# Mutating an antibody Fv against PriB

The starting design is an antibody Fv that sits, mainly through its VH loops, against the last strand and acidic tail of replication restart protein PriB.

Target: MVTTNRLVLSGTVCKTPVRKVSPSGIPHCQFVLEHRSTQQEAGFSRQTWCRMPIVVSGQQSQALTHSITVGSQLTVEGFISCHQGRNGLNKLVLHAEQIEFIDSGD

Starting design: VH: EVQLVQSGAEVKKPGSSVKVSCKASGYIFSHRSISWVRQAPGQGLEWMGEIVLLQGKTYYAQKFQGRVTITADESTSTAYMELSSLRSEDTAVYYCARTHFFTGALDYWGQGTLVTVSS VL: NFMLTQPHSVSESPGKTVTISCTRSSGSIISDYVQWYQQRPGSAPTTVIYRDSDRASGVPDRFSGSIDSSSNSASLTISGLKTEDEADYYCQSKDRNTRLSVFGGGTKLTVL

Predicted starting complex, target first:
Amino acid sequence: MVTTNRLVLSGTVCKTPVRKVSPSGIPHCQFVLEHRSTQQEAGFSRQTWCRMPIVVSGQQSQALTHSITVGSQLTVEGFISCHQGRNGLNKLVLHAEQIEFIDSGD
Amino acid sequence: EVQLVQSGAEVKKPGSSVKVSCKASGYIFSHRSISWVRQAPGQGLEWMGEIVLLQGKTYYAQKFQGRVTITADESTSTAYMELSSLRSEDTAVYYCARTHFFTGALDYWGQGTLVTVSS
Amino acid sequence: NFMLTQPHSVSESPGKTVTISCTRSSGSIISDYVQWYQQRPGSAPTTVIYRDSDRASGVPDRFSGSIDSSSNSASLTISGLKTEDEADYYCQSKDRNTRLSVFGGGTKLTVL
Repeated sequence: MVTTNRLVLSGTVCKTPVRKVSPSGIPHCQFVLEHRSTQQEAGFSRQTWCRMPIVVSGQQSQALTHSITVGSQLTVEGFISCHQGRNGLNKLVLHAEQIEFIDSGD
Repeated sequence: EVQLVQSGAEVKKPGSSVKVSCKASGYIFSHRSISWVRQAPGQGLEWMGEIVLLQGKTYYAQKFQGRVTITADESTSTAYMELSSLRSEDTAVYYCARTHFFTGALDYWGQGTLVTVSS
Repeated sequence: NFMLTQPHSVSESPGKTVTISCTRSSGSIISDYVQWYQQRPGSAPTTVIYRDSDRASGVPDRFSGSIDSSSNSASLTISGLKTEDEADYYCQSKDRNTRLSVFGGGTKLTVL
């Protein structure tokens, strides 16, 4: 049985974080990470980009988000899942478990 | 400039505990992890554990699980490593190091703290 | 959990090139970044190479890091050896799954 679900993504926060509390009382912080890079695929260079919705869930995890603003550069790791968005279309969301700032001089 | 300044050398008896401090400056303390690494006389580097300040989580090498406790005080930008049930083989220089969580790189090191365990 | 194995010692003459190996016991060497540290006697270690091949600030370009997936190993190569390069060298890697870090046993470089 395959149980691995792990995504690591670096990028820049491109939307102001939004904080909500679910009906079960669990706090969430939501933002969007914009990634851009050049990757090698089948011997060719490929420009890639995506805007990944990120959610940080749970009271203890909210501290991770205190200094995150638009323009913050981050590496995020967690698991992905599909969620139904406001327009009814499914969105892929990265549930963050680890976050690290990319500071100048890294 | 990034600095990690550790507490001074200690002499301990077997069975006691030691707590070494590591005061960080020159960067946003919560933006990096702190690792603890020791080196017994004439021996190599041995990784003990890491505290991830942003998430408040610690990771320990299996060898030290149950004997080591790594903590931090964000208000003073200070990390601590406490090692209990000391034995003579715990005699070593103990280092703290600023750590990039995802790569595991230890980019700035403290000066080291000699802990001597003797009867 | 994996181990990193280094030769106990290497030696070479000034001006020559030396390579220090670091072999990973389980899982692939390409799975996790490899760092290299230099430690002179009585001093704390300093970073030489991080992320497999990136030189730390102030490290001369005669130091280089590389990865060989076929032998499951990393290498630190020092060309144009100088007497000040005499030190202990450690490789290190962090397991992405367990978050536990591992050092190699260290290599004493003698410049004769």

No design here has been made or assayed; all structures and binding effects are predictions. Numbering is sequential along each chain, and binder residues are marked VH or VL.

In CDR-H3, VH F102 lies across target T75, E77, Q98 and E100. In CDR-H2, VH L54 meets a hydrophobic patch of target L64, I99 and F101. Salt bridges flank this core, joining VH R32 to target D103 and D106, and VL R99 to target E77. Each variant is compared with its parent, the best design so far.

## VH R32K

Besides its two salt bridges, VH R32 hydrogen-bonds to the backbone of target F101. Lysine is expected to help, and this variant becomes the parent. It keeps the backbone bond and the bridge to target D106 but loses the other bridge, so the contacts do not explain the gain.

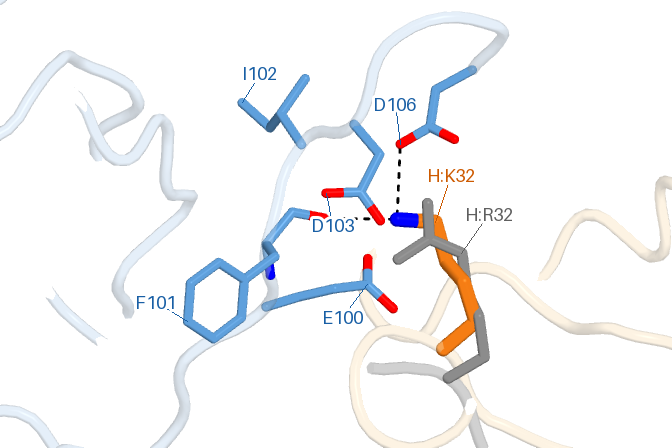
VH R32K, with the old side chain gray, the new one orange and target residues, including F101, D103 and D106, blue. Each close-up shows one of several predicted models, with close polar atoms joined by dashes; the text goes by what most predictions agree on, which may be fewer bonds.

## VH Q55K/H100L and VL Y50H

VH Q55 touches target L64 and hydrogen-bonds to Q98, while VH H100 and, marginally, VL Y50 contact target D106. Predicted binding is about unchanged, and the parent stays. In a shifted pose, the VH K55 backbone bonds to target Q60, and both other new residues meet target D106. Gains and losses may cancel.

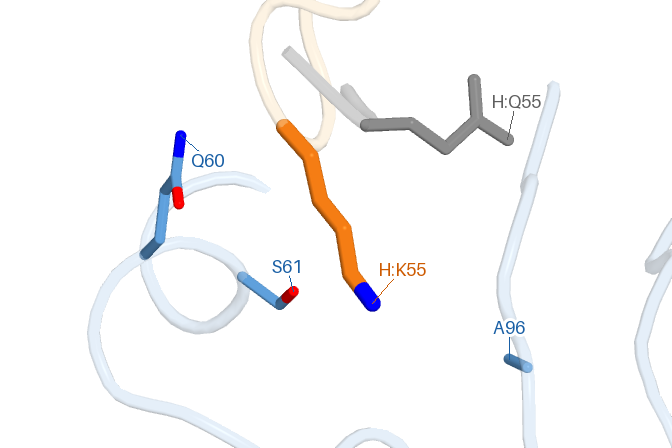
VH Q55K near target Q60 and S61, with the old binder laid onto the new pose.

## VH V52E/Q55K/H100L

The same two VH mutations now accompany a glutamate at VH V52, which has no stable contact. This variant comes out ahead in the prediction and is carried forward. VH E52 rests against target Q98, VH K55 touches target L64 and bonds to the E97 backbone, and VH L100 grazes target E100. The previous variant suggests that the glutamate matters, though it is not isolated.

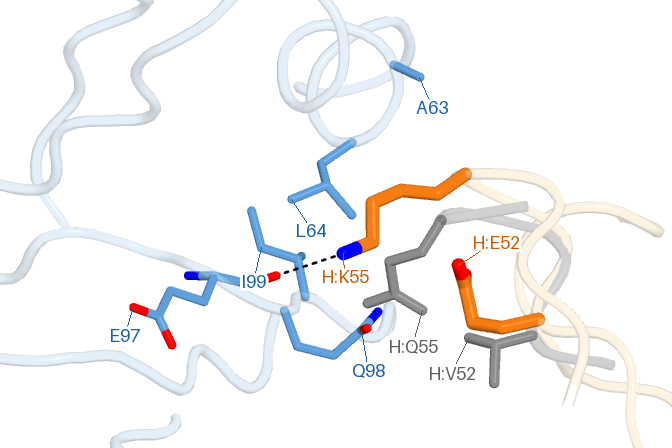
VH V52E/Q55K beside target L64, E97 and Q98.

## VH F102N

Asparagine replaces the ring spanning target T75, E77, Q98 and E100. The mutation is predicted to be strongly deleterious and is dropped. Of those contacts only target Q98 remains, and VL R99 loses its salt bridge. A small polar group probably cannot cover the strand surface as a broad ring does.

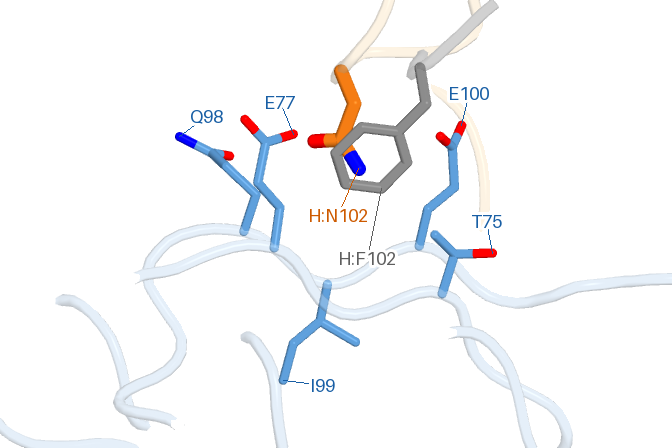
VH F102N facing target T75, E77, Q98 and E100.

## VL S53N

This CDR-L2 serine makes no lasting contact. Asparagine is predicted to be neutral and is not kept. It too stays clear of PriB, the likely reason for the indifference.

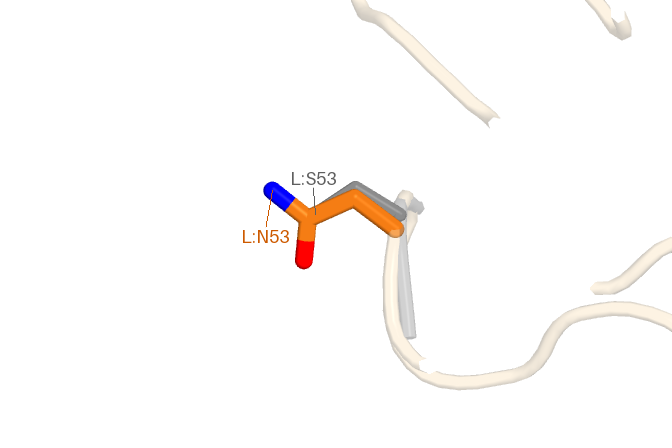
VL S53N, with no target residue close enough to draw.

## VH K32Y/K55F/K57T

Three lysines are replaced: VH K32 pairs with target D106, VH K55 bonds to the target E97 backbone, and VH K57 is free. Predicted binding is reduced, so the parent stands. VH Y32 bonds to target D103, and VH F55 covers target L64 and E97 through I99. The added packing may not repay the loss of positive charge beside an acidic surface.

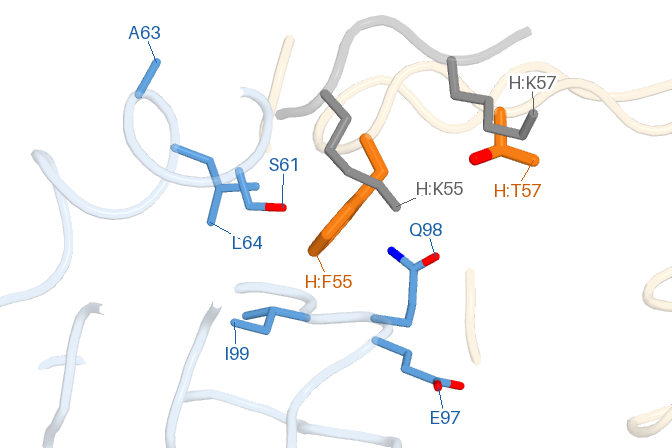
VH K55F/K57T near target L64, E97 and Q98.

## VH L54H/R98K and VL R99K

VH L54 occupies the hydrophobic patch, while VH R98 and VL R99 pair with target D106 and E77, respectively. The combination is expected to hurt and is set aside. VH H54 loses target F101 and VH K98 its salt bridge, although VL K99 keeps its own. A polar ring may suit the patch less well than leucine.

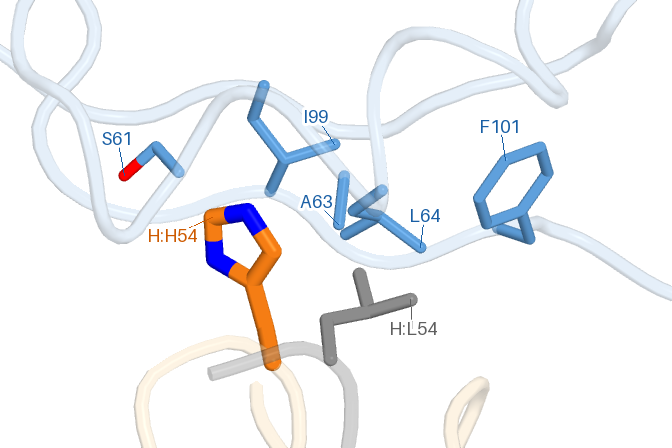
VH L54H beside target L64, I99 and F101.

## VH H31N/E52K/R98Y/T99A

In the parent, VH H31 contacts target F101 and D103, and the other three meet target Q98, D106 and, faintly, E100. The variant comes out far behind in the prediction and is discarded. No reliable pose emerges, so the effect of the charge reversal cannot be separated from the rest.

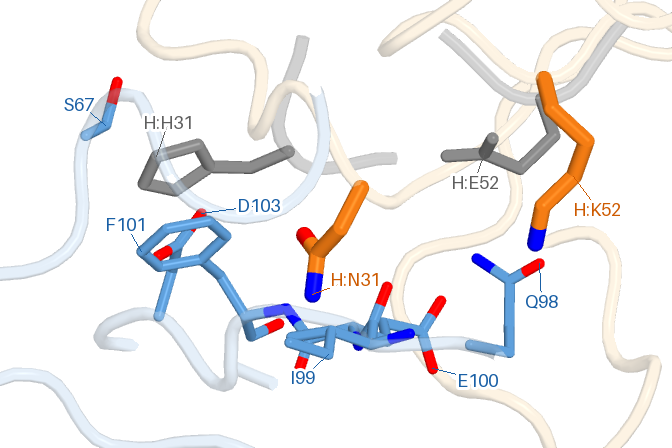
VH H31N/E52K laid onto the parent's pose, near target Q98, F101 and D103.

## VH K32A/L54I/F101I/F102Y

These positions hold the tail, the hydrophobic patch and the strand, where VH F101 touches target Q98 and makes a backbone bond to target E100. The set is expected to reduce affinity greatly and is not retained. The pose is uncertain, perhaps because several anchors change together.

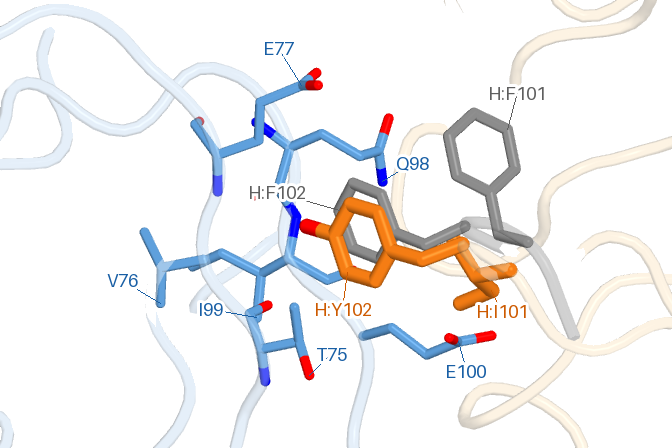
VH F101I/F102Y laid onto the parent's pose, near target T75, Q98 and E100.

## VH K32H/E52S/F101L and VL R99H

VH K32 and VL R99 supply the flanking salt bridges, and VH E52 and F101 touch target Q98. Predicted binding is sharply reduced, leaving the parent in place. The pose shifts: VH H32 bonds to target E100 and D103, VH L101 keeps the backbone bond, and VH S52 and VL H99 disengage. Histidine, being mostly uncharged, probably replaces the basic residues poorly.

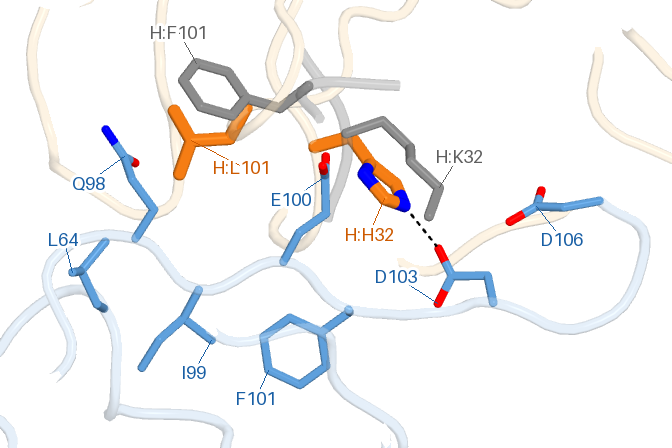
VH K32H/F101L near target Q98, E100, D103 and D106.

## VH H31Y/R98Q/F102T

VH H31 and R98 engage the target's tail, and VH F102 covers its strands. These mutations are expected to hurt badly and are dropped. The model cannot place the Fv with confidence; losing the phenylalanine is a plausible cause, given VH F102N.

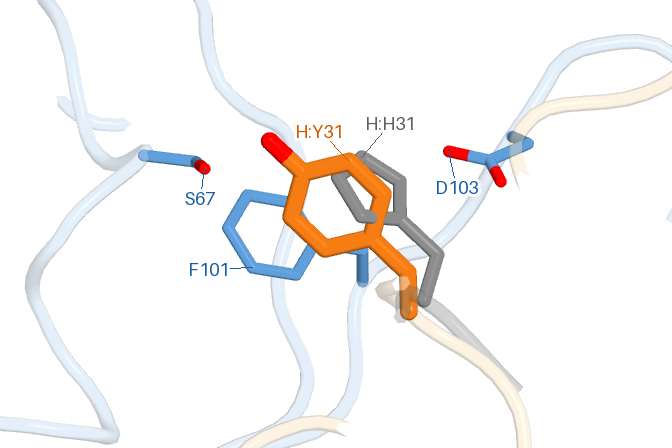
VH H31Y laid onto the parent's pose, near target S67, F101 and D103.

## VH K32Q/E52V/L100R/F102L

The first three residues meet target D106, Q98 and, lightly, E100; the fourth is the strand-covering ring. This variant falls far behind the parent in the prediction. With no dependable pose, the contacts offer no explanation, though leucine may lack the ring's reach.

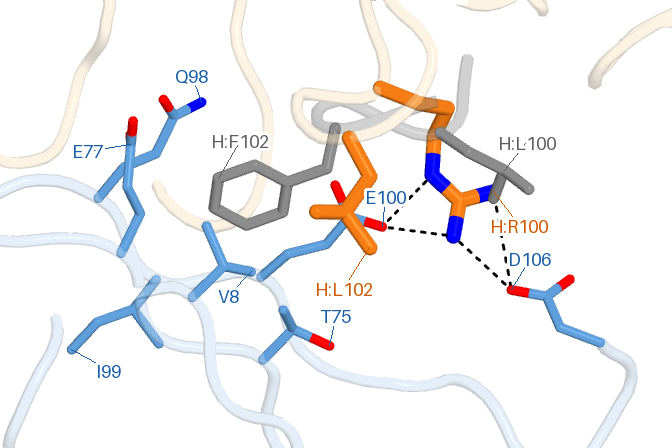
VH L100R/F102L near target T75, E77, E100 and D106.

## VH L54I/R98N/F102L and VL R99K

Both hydrophobic anchors change, along with the arginines paired with target D106 and E77. The result is predicted to be highly deleterious, and the parent remains. Its placement is unresolved. Both anchors stay nonpolar, so their shape or the missing arginines may matter.

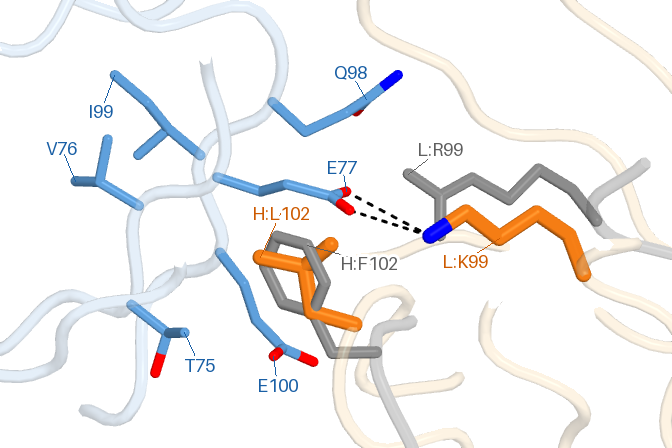
VH F102L and VL R99K near target T75, E77 and Q98.

## VH K32Y/T99L/L100V/F102P

VH T99 and L100 only brush target E100, whereas VH K32 grips the tail and VH F102 the strands. Predicted affinity drops steeply, and nothing is kept. No clear pose is found. Proline removes the aromatic ring and may also distort CDR-H3.

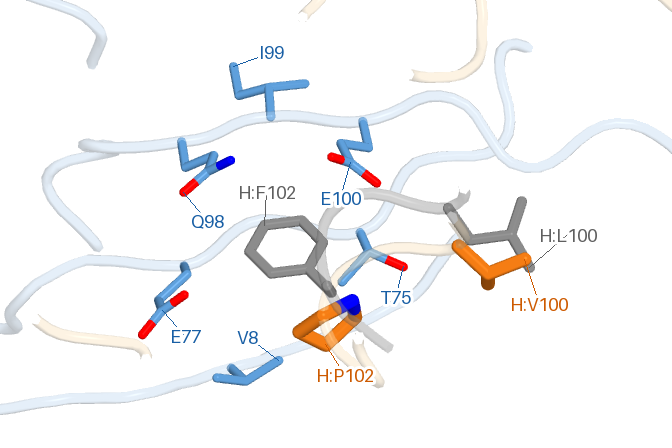
VH L100V/F102P near target V8, T75 and E100.

## VH A105Y and VL Y50H/S101T

None of these residues steadily touches PriB in the parent. Predicted binding is essentially unchanged, and the variant is not adopted. The replacements also lack stable contacts. VH R98 loses its bridge to target D106, suggesting that this pair is dispensable.

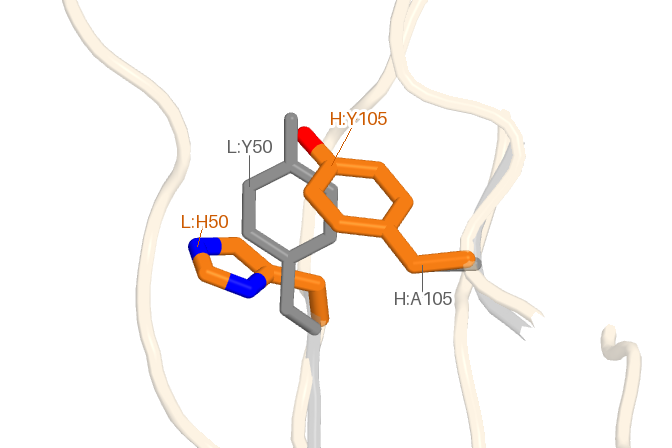
VH A105Y and VL Y50H, with no target residue near enough to show.

## VH K32E/K55G/F102P and VL R99K

The original residues hold target D106, the E97 backbone, the strand surface and E77, in that order. Their replacement is expected to reduce affinity severely, so the parent is retained. The pose is unreliable, but the ring is gone and glutamate could repel the acidic tail.

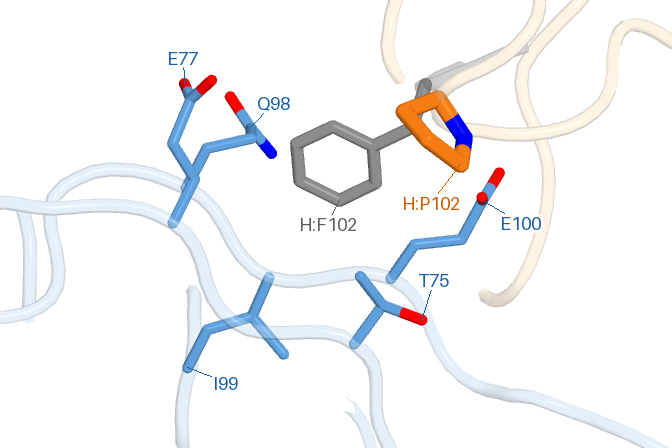
VH F102P laid onto the parent's pose, near target T75, E77 and E100.

## VH H31F/F101Q and VL R99K

VH H31 bonds to target D103, VH F101 lies on target Q98, and VL R99 pairs with target E77. The prediction puts this variant far behind the parent. No trustworthy contacts explain why, but keeping VH F102 is apparently not enough.

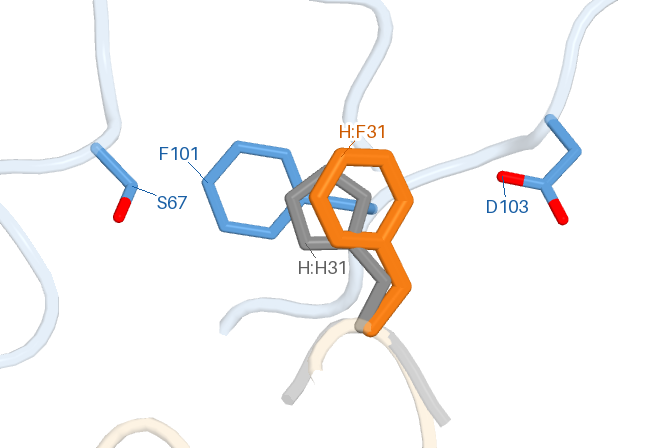
VH H31F near target S67, F101 and D103.

## VH L53P/K57R/A105Y and VL Y50H

All four positions lack steady target contacts in the parent. Together the mutations are expected to enhance affinity, and they are kept. The pose shifts: VH R57 forms a salt bridge with target E97, VH P53 grazes target L64, and VL H50 meets target D106, while VH Y105 remains free. VH K32 gains a bridge to target D103, VH H31 turns to target S67, and VH L54 trades target F101 for S61.

Because VH A105Y and VL Y50H appeared in a neutral variant, the CDR-H2 pair is the likelier source of the gain. Proline may shape the loop while arginine reaches the acid.

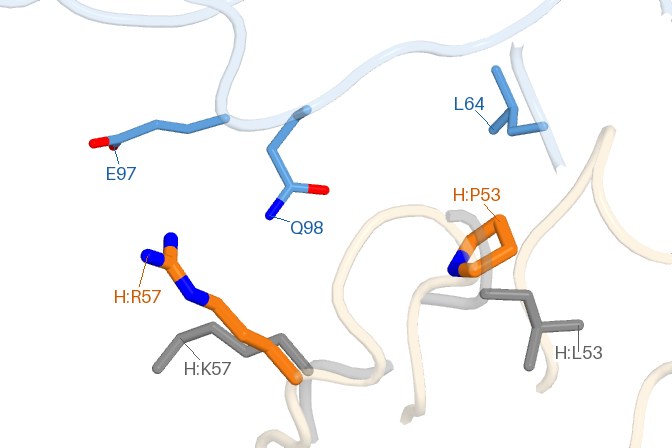
VH L53P/K57R near target L64 and E97, with the old binder laid onto the new pose.

## The final design and what PriB favors

The best design carries VH R32K/V52E/L53P/Q55K/K57R/H100L/A105Y and VL Y50H. Its modelled interface is confident, and its predicted binding is far better than at the start.

Final design: VH: EVQLVQSGAEVKKPGSSVKVSCKASGYIFSHKSISWVRQAPGQGLEWMGEIEPLKGRTYYAQKFQGRVTITADESTSTAYMELSSLRSEDTAVYYCARTLFFTGYLDYWGQGTLVTVSS VL: NFMLTQPHSVSESPGKTVTISCTRSSGSIISDYVQWYQQRPGSAPTTVIHRDSDRASGVPDRFSGSIDSSSNSASLTISGLKTEDEADYYCQSKDRNTRLSVFGGGTKLTVL

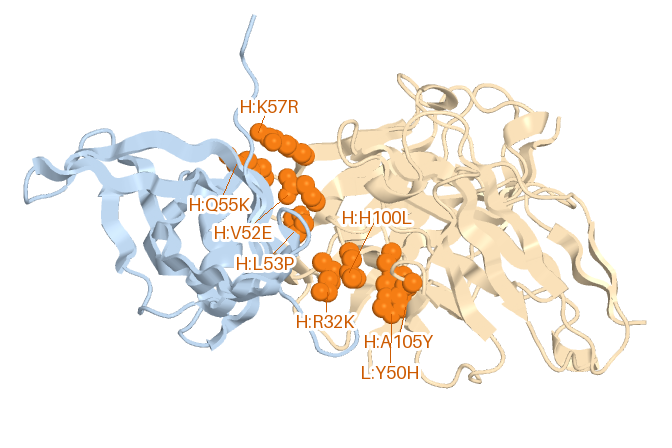
The final complex, with the target pale blue, the binder pale orange and the mutated side chains as orange spheres.

The predictions most clearly favor phenylalanine at VH 102, spread over target V8, T75, E77, Q98 and E100. Every variant replacing it falls far behind, although only asparagine is tried alone. Combined mutations also support keeping aromatic VH F101 against target Q98, nonpolar VH L54 against target L64 and I99, and VH H31 beside target F101.

Around that core, the predictions favor positive side chains facing the acids: VH K32 for target D103 and D106, VH K55 and R57 for target E97, and VL R99 for target E77. VH E52, beside neutral target Q98, shows that an acid can still fit locally. The predictions disfavor stripping the flanking positive charges or changing several anchors at once, and they give little reward to mutations that stay out of reach of the target.